Interviewer: The target is an Lrp/AsnC family transcriptional regulator from a Candidatus Woesearchaeota archaeon.

Target sequence: MSLNEKELIILSHLRQNARKNLTKISRQTGIPVSTLFDKLRKYQQGIITKQTVLLDFSKLGFDVKVKTLLKIAKDQKQELTTYLINSPSVNSISSVTGGFDLLIEAIFRNLKELELFSDQLEGFNIKKKEEFFVVEDIKRESFLAHPDLIELI

Starting minibinder: QTLAERIFDRAAEGVDPTDEEAVDNMLQGAAQYLYDQGFSSKEFDEAFQYMQDKIDYYAALAANQ

Folding the sequences together gives this model.
Amino acid sequence: MSLNEKELIILSHLRQNARKNLTKISRQTGIPVSTLFDKLRKYQQGIITKQTVLLDFSKLGFDVKVKTLLKIAKDQKQELTTYLINSPSVNSISSVTGGFDLLIEAIFRNLKELELFSDQLEGFNIKKKEEFFVVEDIKRESFLAHPDLIELI
Amino acid sequence: QTLAERIFDRAAEGVDPTDEEAVDNMLQGAAQYLYDQGFSSKEFDEAFQYMQDKIDYYAALAANQ
């Protein structure tokens, strides 16, 4: 679907707060409220794949976040990928370039839980692994979430 | 009394017109109800404009007391 700047602005309000009143978006944009209702219904049938929340995991007792690059033996790549997809500790998986196969983000309560996860990964033939402990999330999910910045994209 | 007038009267009951969040929520609820009635875009937008103008009027009255 091809979108113009106006539609990106509407989506950016929803990226900022998915529960934002359409009547408030209408007031801020000048777009008729009926149009916003129709567009939201259409977006929810396609472009909007999921409506969810961002959580501060440390406030929930999940104090360890690790981003890990993995290079996997060819004969185990599919098996490890399936294992990671089904792991409750893995928050995201991306297929990447640059000498690795996957970049994952995993979240744990503490280092003991990370150690247990790492032990489970040792059952696979991982050629390279580089772990990066996240000290602080500075910015999350900000892309297309600022209506006044859409004109710069 | 028009449908827009009846919807406004019920939705605005107990709403402080100077409380922006309460007004925003009231207007959203009324707009959702209008949308569910299946009016044309023209009919919907006219009815909603009536409600918006009316709550703005009450907000202005409250601010001048």
């Amino acid at each position: 679907m091809s979108l113009n700047e106006k539609e990106l602005i509407i989506l950016s309000h929803l990226r900022q707060n998915a529960r934002k009143n359409l009547t408030k978006i209408s007031r801020q944009t000048g777009i008729p409220v009926s149009t916003l209702f129709d567009k939201l219904r259409k977006y929810q049938q396609g472009i909007i794949t999921k409506q969810t929340v961002l959580l501060d995991f440390s406030k929930l007792g999940f104090d360890v976040k690790v981003k890990t690059l993995l290079k996997i033996a060819k004969d185990q790549k599919q098996e490890l990928t399936t294992y990671l997809i089904n792991s409750p500790s893995v928050n995201s998986i991306s297929s990447v370039t640059g000498g690795f196969d996957l970049l994952i983000e995993a979240i744990f309560r503490n280092l003991k839980e990370l150690e247990l996860f790492s032990d489970q990964l040792e059952g696979f033939n991982i050629k390279k692994k580089e772990e990066f402990f996240v000290v602080e999330d500075i910015k999350r999910e900000s892309f297309l979430a600022h209506p006044d910045l859409i004109e710069l994209i | 009394q028009t449908l827009a007038e009846r919807i406004f009267d019920r939705a605005a009951e107990g709403v402080d017109p100077t409380d922006e969040e309460a007004v925003d929520n009231m207007l959203q609820g009324a707009a959702q109800y209008l949308y569910d009635q299946g009016f044309s875009s023209k009919e919907f937008d006219e009815a909603f404009q009536y409600m918006q103008d009316k709550i703005d009027y009450y907000a202005a009255l409250a601010a001048n007391q």

Designer: Every structure and binding outcome here comes from computation, not from experiment.

Interviewer: What does Q32L, in the binder's second helix, do?

Designer: It is expected to hurt. Binder Q32 rests against target F37, and with leucine the complex cannot be modelled reliably. Leucine would seem a reasonable partner for an aromatic ring, so the contacts don't explain the loss.

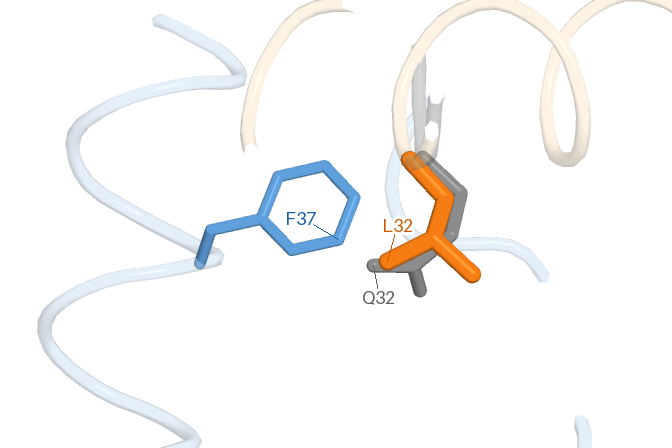
Q32L beside target F37, with the old side chain in gray, the new one in orange and target residues in blue. These views use one predicted model apiece and draw its polar contacts as dashes; the description keeps to bonds found in a majority of the models.

Interviewer: How about D45S, in the third helix?

Designer: That is a predicted loss. Binder D45 hydrogen bonds to both the backbone and side chain of target S34, while the serine candidate has no dependable placement. Serine is shorter and uncharged, and may be unable to supply those bonds.

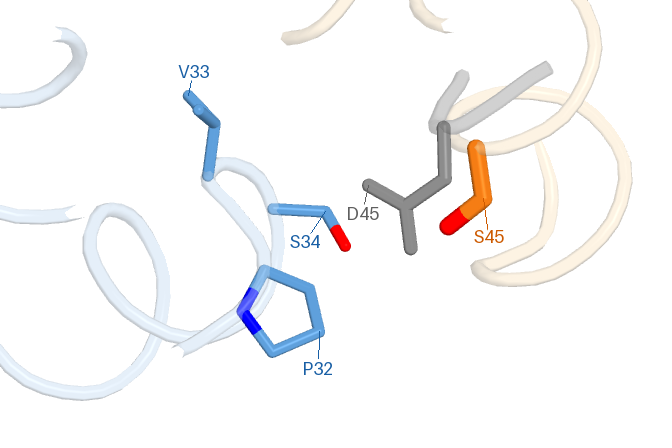
D45S with target P32, V33 and S34.

Interviewer: And L27P, in the second helix?

Designer: It is computed to be unfavorable. Binder L27 only grazes target T23, and with proline the binding arrangement is uncertain. Proline lacks the backbone hydrogen a helix needs, so it probably disturbs the helix itself.

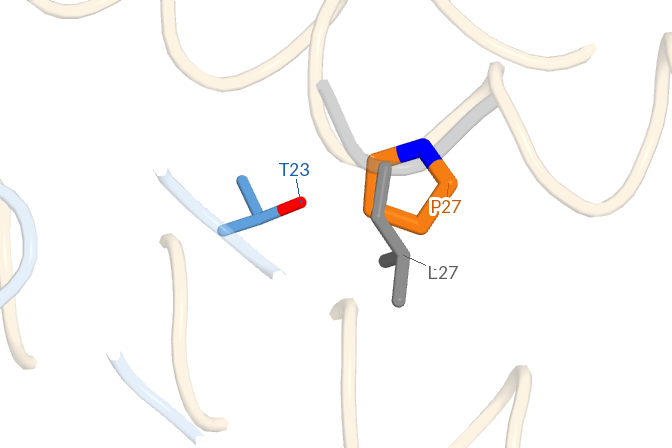
L27P next to target T23.

Interviewer: What happens with D24E/D45N, in the second and third helices?

Designer: The pair is expected to hurt, so the starting sequence remains the working design. Binder D24 makes a salt bridge with target R27 and a backbone hydrogen bond to target N21, while binder D45 holds target S34. The candidate has no reliable fit. Lengthening one acid or neutralizing the other could be responsible.

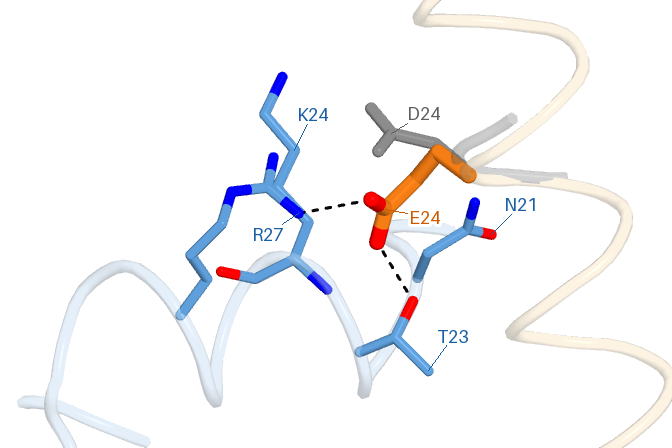
D24E among target N21, T23, K24 and R27.

Interviewer: What about D24S?

Designer: This is a predicted gain, and it becomes the working design. Serine gives up the salt bridge to target R27, but keeps the backbone bond to target N21 and adds a side-chain bond there, while binder N25 loses its own. Binder L27 now settles against target T23 and R27, and binder Q28 gains a hydrogen bond to T23. The helix may be seated better in this context.

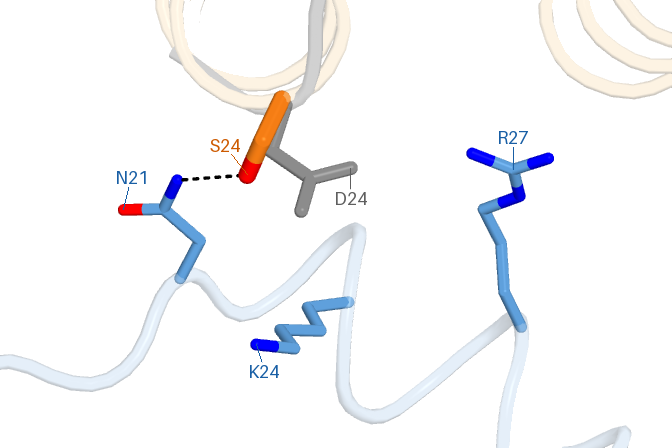
D24S with target N21, K24 and R27.

Interviewer: How does F44L, in the third helix, compare?

Designer: It is computed to be about neutral and is not kept. Binder F44 lies against target V33, S34 and F37, and leucine retains V33 and S34. Meanwhile the backbone of binder Q28 gains a hydrogen bond to target T23, and binder D45 gains one to the backbone of target V33. These may offset the lost F37 contact.

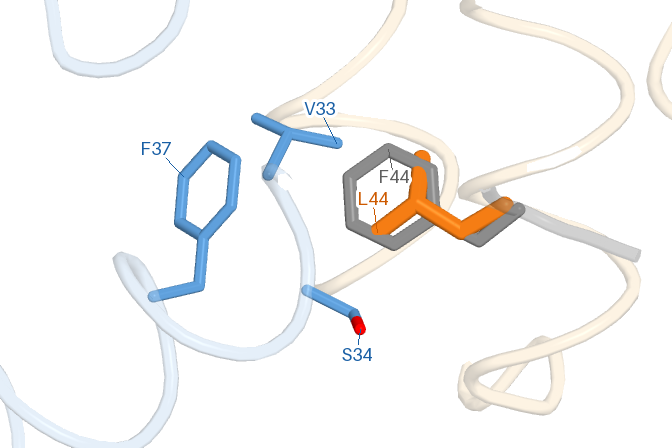
F44L with target V33, S34 and F37.

Interviewer: What comes of Y35K/F48A, in the second and third helices?

Designer: A large predicted loss. Binder Y35 contacts target F37 and D38 and hydrogen bonds to D38, while binder F48 spans target T23, S26, R27 and V33. No trustworthy complex emerges without them. Removing both rings probably strips away much of the packing, though their shares cannot be separated.

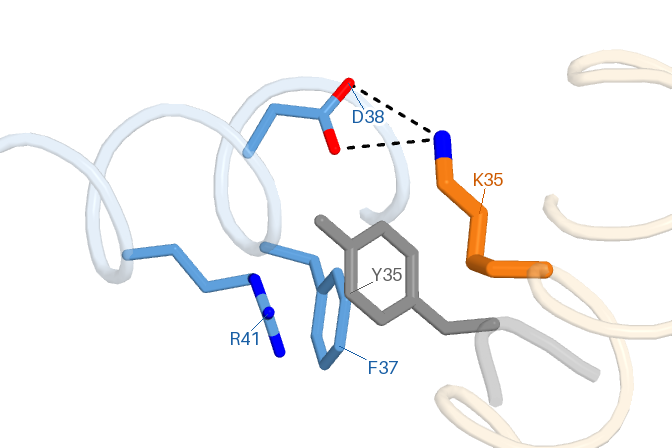
Y35K near target F37, D38 and R41.

Interviewer: And L27Y/F44L?

Designer: Together they are expected to help, and both enter the working design. Binder Y27 lies against target T23 and R27, as leucine did, and binder L44 here reaches target V33, S34 and F37. The extra hydrogen bonds seen with F44L return, while binder F48 loses target S26. Since F44L alone is neutral, tyrosine likely makes the difference, perhaps by offering the arginine a broad, flat face.

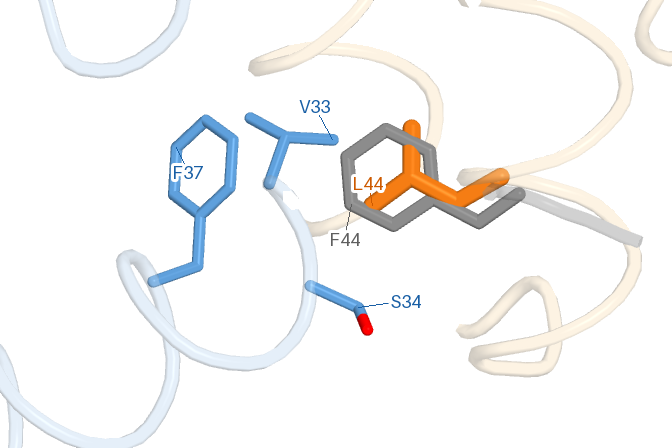
F44L, as part of L27Y/F44L, beside target V33, S34 and F37.

Interviewer: What does S41D/D56A do in the third helix?

Designer: It is computed to be strongly unfavorable. Binder S41 sits at the fringe of target S34 and D38, and binder D56 forms a salt bridge with target R27. The candidate cannot be placed with confidence. An aspartate at 41 may repel target D38, and alanine cannot make the salt bridge, so either could contribute.

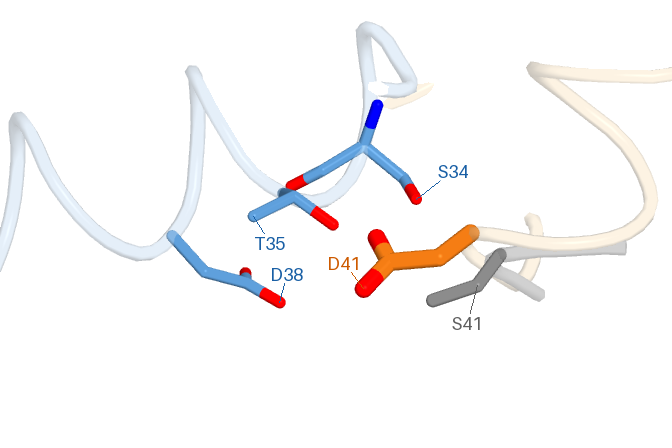
S41D laid onto the earlier design's pose, with target S34, T35 and D38.

Interviewer: How does Y27M fare?

Designer: It is expected to hurt badly. Methionine keeps tyrosine's contact with target T23 but not with target R27. Binder F48 also loses R27, and binder Q28 trades hydrogen bonds to T23 for simple packing. This lone replacement suggests that the rigid ring both covers the arginine and helps position its neighbors.

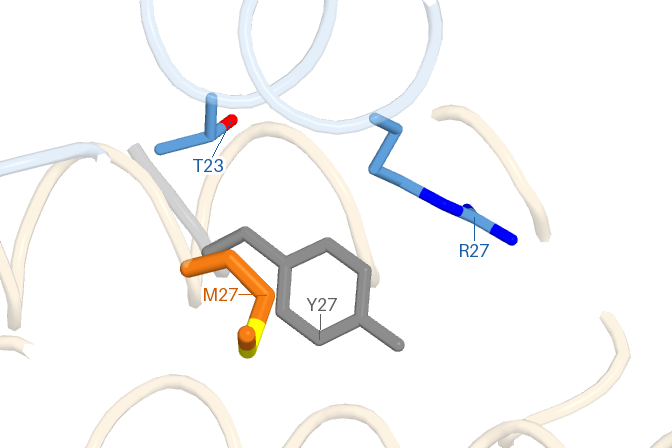
Y27M with target T23 and R27.

Interviewer: What about Q28L/Q32I, both in the second helix?

Designer: The predicted loss is large. Binder Q28 leans on target N21 and hydrogen bonds to the backbone of target L22 and T23, as well as the T23 side chain. Binder Q32 meets target F37. The new contacts are unresolved, but leucine cannot make side-chain hydrogen bonds. Isoleucine, which is less suited to helices, may add to the cost.

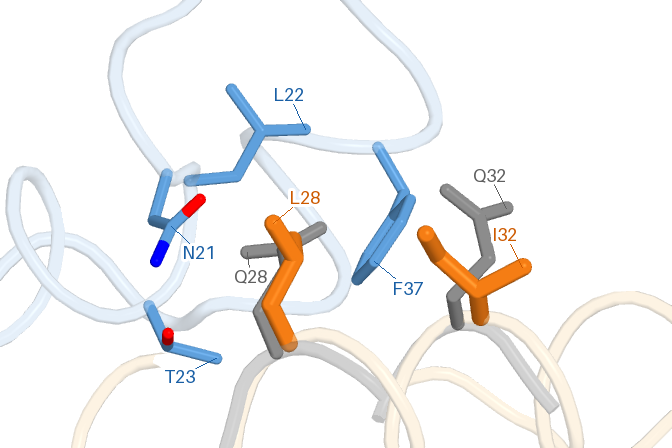
Q28L/Q32I laid onto the earlier design's pose, with target N21, L22, T23 and F37.

Interviewer: And Y35L?

Designer: That is computed to be very unfavorable. Leucine still touches target F37, but loses tyrosine's packing and hydrogen bond with target D38. Binder Q32 also comes away from F37. The site seems to need both a ring for the nonpolar surface and a hydroxyl that reaches the acid.

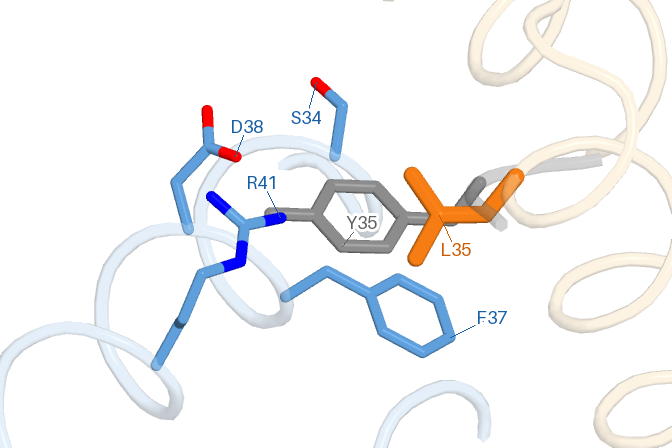
Y35L among target S34, F37, D38 and R41.

Interviewer: What happens with L3E/S24D, in the first and second helices?

Designer: The pair is computed to be favorable and joins the working design. Binder position 3 has no lasting target contact as either residue. Position 24 returns to aspartate, losing serine's hydrogen bond to target N21 and only brushing target N21, T23, K24 and R27. These contacts don't explain the gain. Negative charge might suit the target's K24 and R27, but serine is preferred in the earlier background, and neither replacement is isolated here.

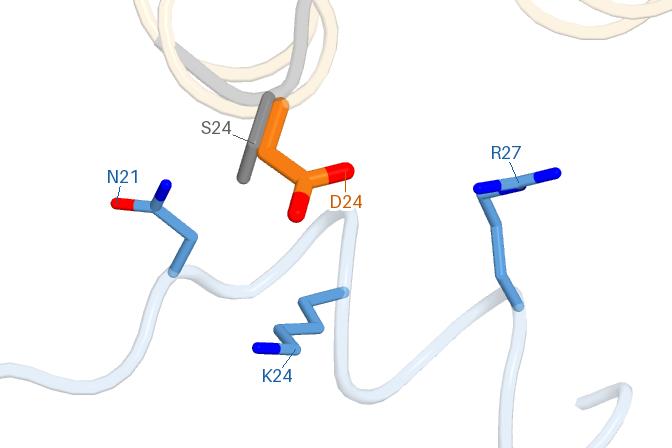
S24D with target N21, K24 and R27.

Interviewer: How about Y27M/A31K, in the second helix?

Designer: It brings a heavy predicted loss. Binder Y27 covers target T23 and R27, and binder A31 sits against target F37. The candidate finds no convincing position on the target. Methionine is already costly alone in an earlier background, so although lysine may crowd F37, its own effect is unknown.

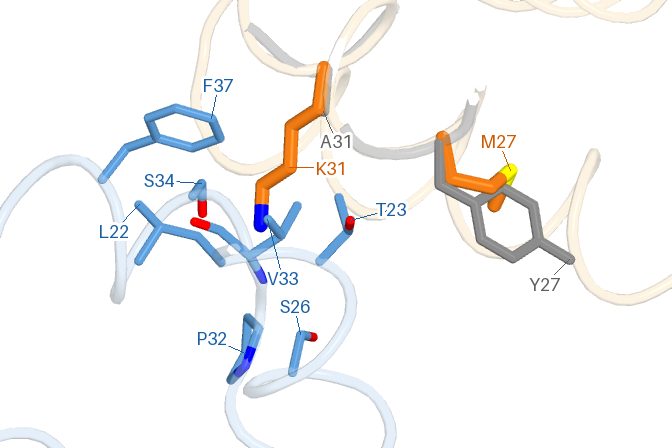
Y27M/A31K laid onto the earlier design's pose, with target residues including T23, V33 and F37.

Interviewer: What does Y27F/Q37R do in that same helix?

Designer: It is expected to hurt considerably. Phenylalanine keeps the contacts with target T23 and R27, and binder position 37 makes no persistent contact before or after. Binder D24 gains a salt bridge to target K24, while binder D45 loses its bond to the backbone of target V33. Those shifts hardly account for so large a loss. The missing hydroxyl or the added positive charge could matter.

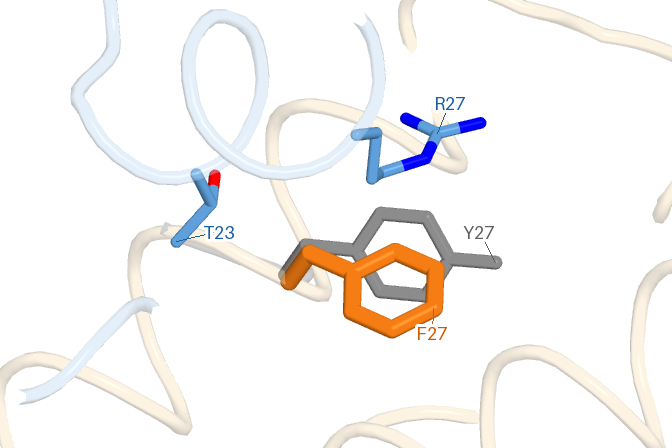
Y27F beside target T23 and R27.

Interviewer: And Q52H, in the third helix?

Designer: That is a predicted loss. Binder Q52 lies along target R27 and hydrogen bonds to it. Histidine keeps only the packing, and binder Q28 also loses a hydrogen bond to target T23. Glutamine's flexible amide probably meets the arginine at a better angle.

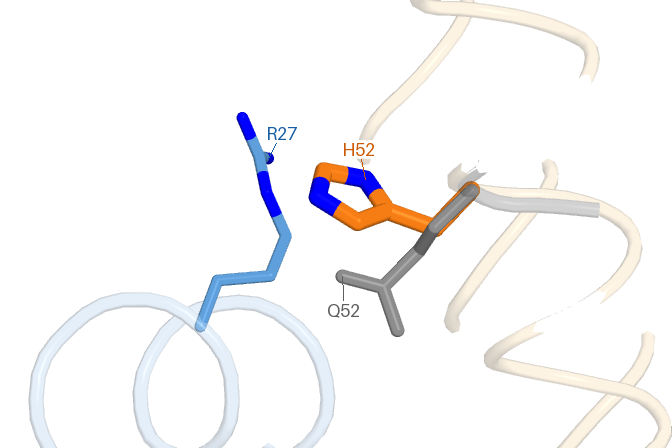
Q52H next to target R27.

Interviewer: What comes of Y27L/L44N?

Designer: It is computed to be highly unfavorable. Binder L27 still meets target T23 and R27, but binder N44 only skims target V33, where leucine covers V33, S34 and F37. Binder Q52 loses its hydrogen bond to target R27. A salt bridge from binder D24 to target K24 and contact between binder F48 and target S26 do not compensate. A polar residue on the nonpolar patch and the loss of tyrosine are both plausible causes.

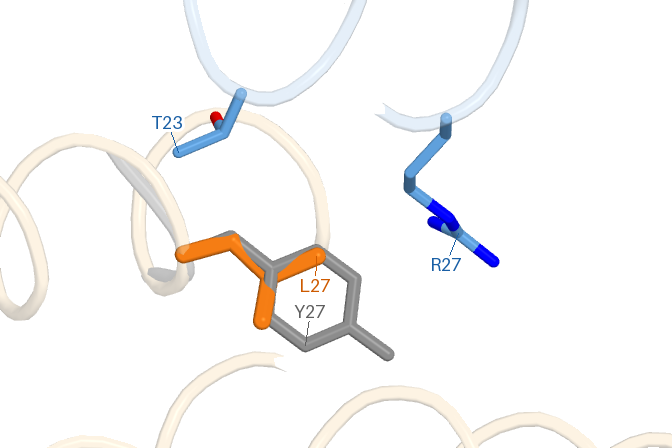
Y27L with target T23 and R27.

Interviewer: Which design is best overall?

Designer: The one carrying L3E/L27Y/F44L, with position 24 back at its original aspartate. It is a large predicted gain over the start, and its interface is modelled with confidence.

Its sequence is: QTEAERIFDRAAEGVDPTDEEAVDNMYQGAAQYLYDQGFSSKELDEAFQYMQDKIDYYAALAANQ

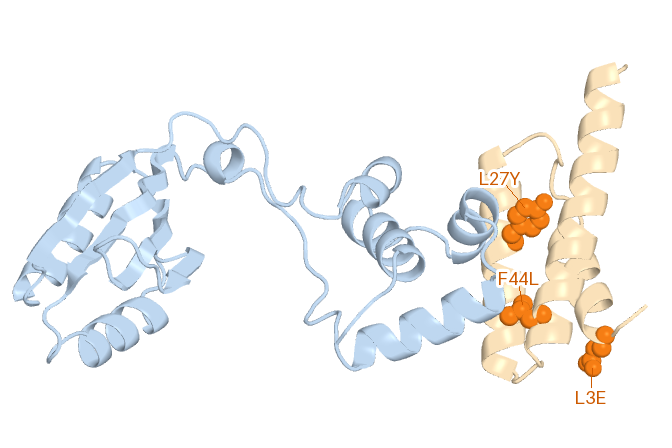
The whole final complex, with the target in pale blue, the binder in pale orange and the side chains of L3E/L27Y/F44L as orange spheres.

Interviewer: So what does this target want from a binder?

Designer: The predictions favor an interface carried by the binder's second and third helices. Around target N21, T23 and R27, they favor tyrosine at binder position 27 for packing, glutamine at 28 to bond with the target backbone, and glutamine at 52 to bond with the arginine. Binder F48 links this region to target V33, though it is never replaced alone.

Around target V33, S34, F37 and D38, they favor leucine or phenylalanine at binder position 44, aspartate at 45 for hydrogen bonds, and tyrosine at 35 to meet both ring and acid. Binder A31 and Q32 complete the cover over target F37.

They disfavor proline or methionine at binder position 27, leucine at 32 or 35, serine at 45 and histidine at 52. Paired replacements add less certain warnings against a nonpolar residue at 28, a bulky one at 31, an acid at 41, a polar one at 44 and removal of the acid at 56. Above all, the predictions favor side chains that pack and hydrogen bond at once.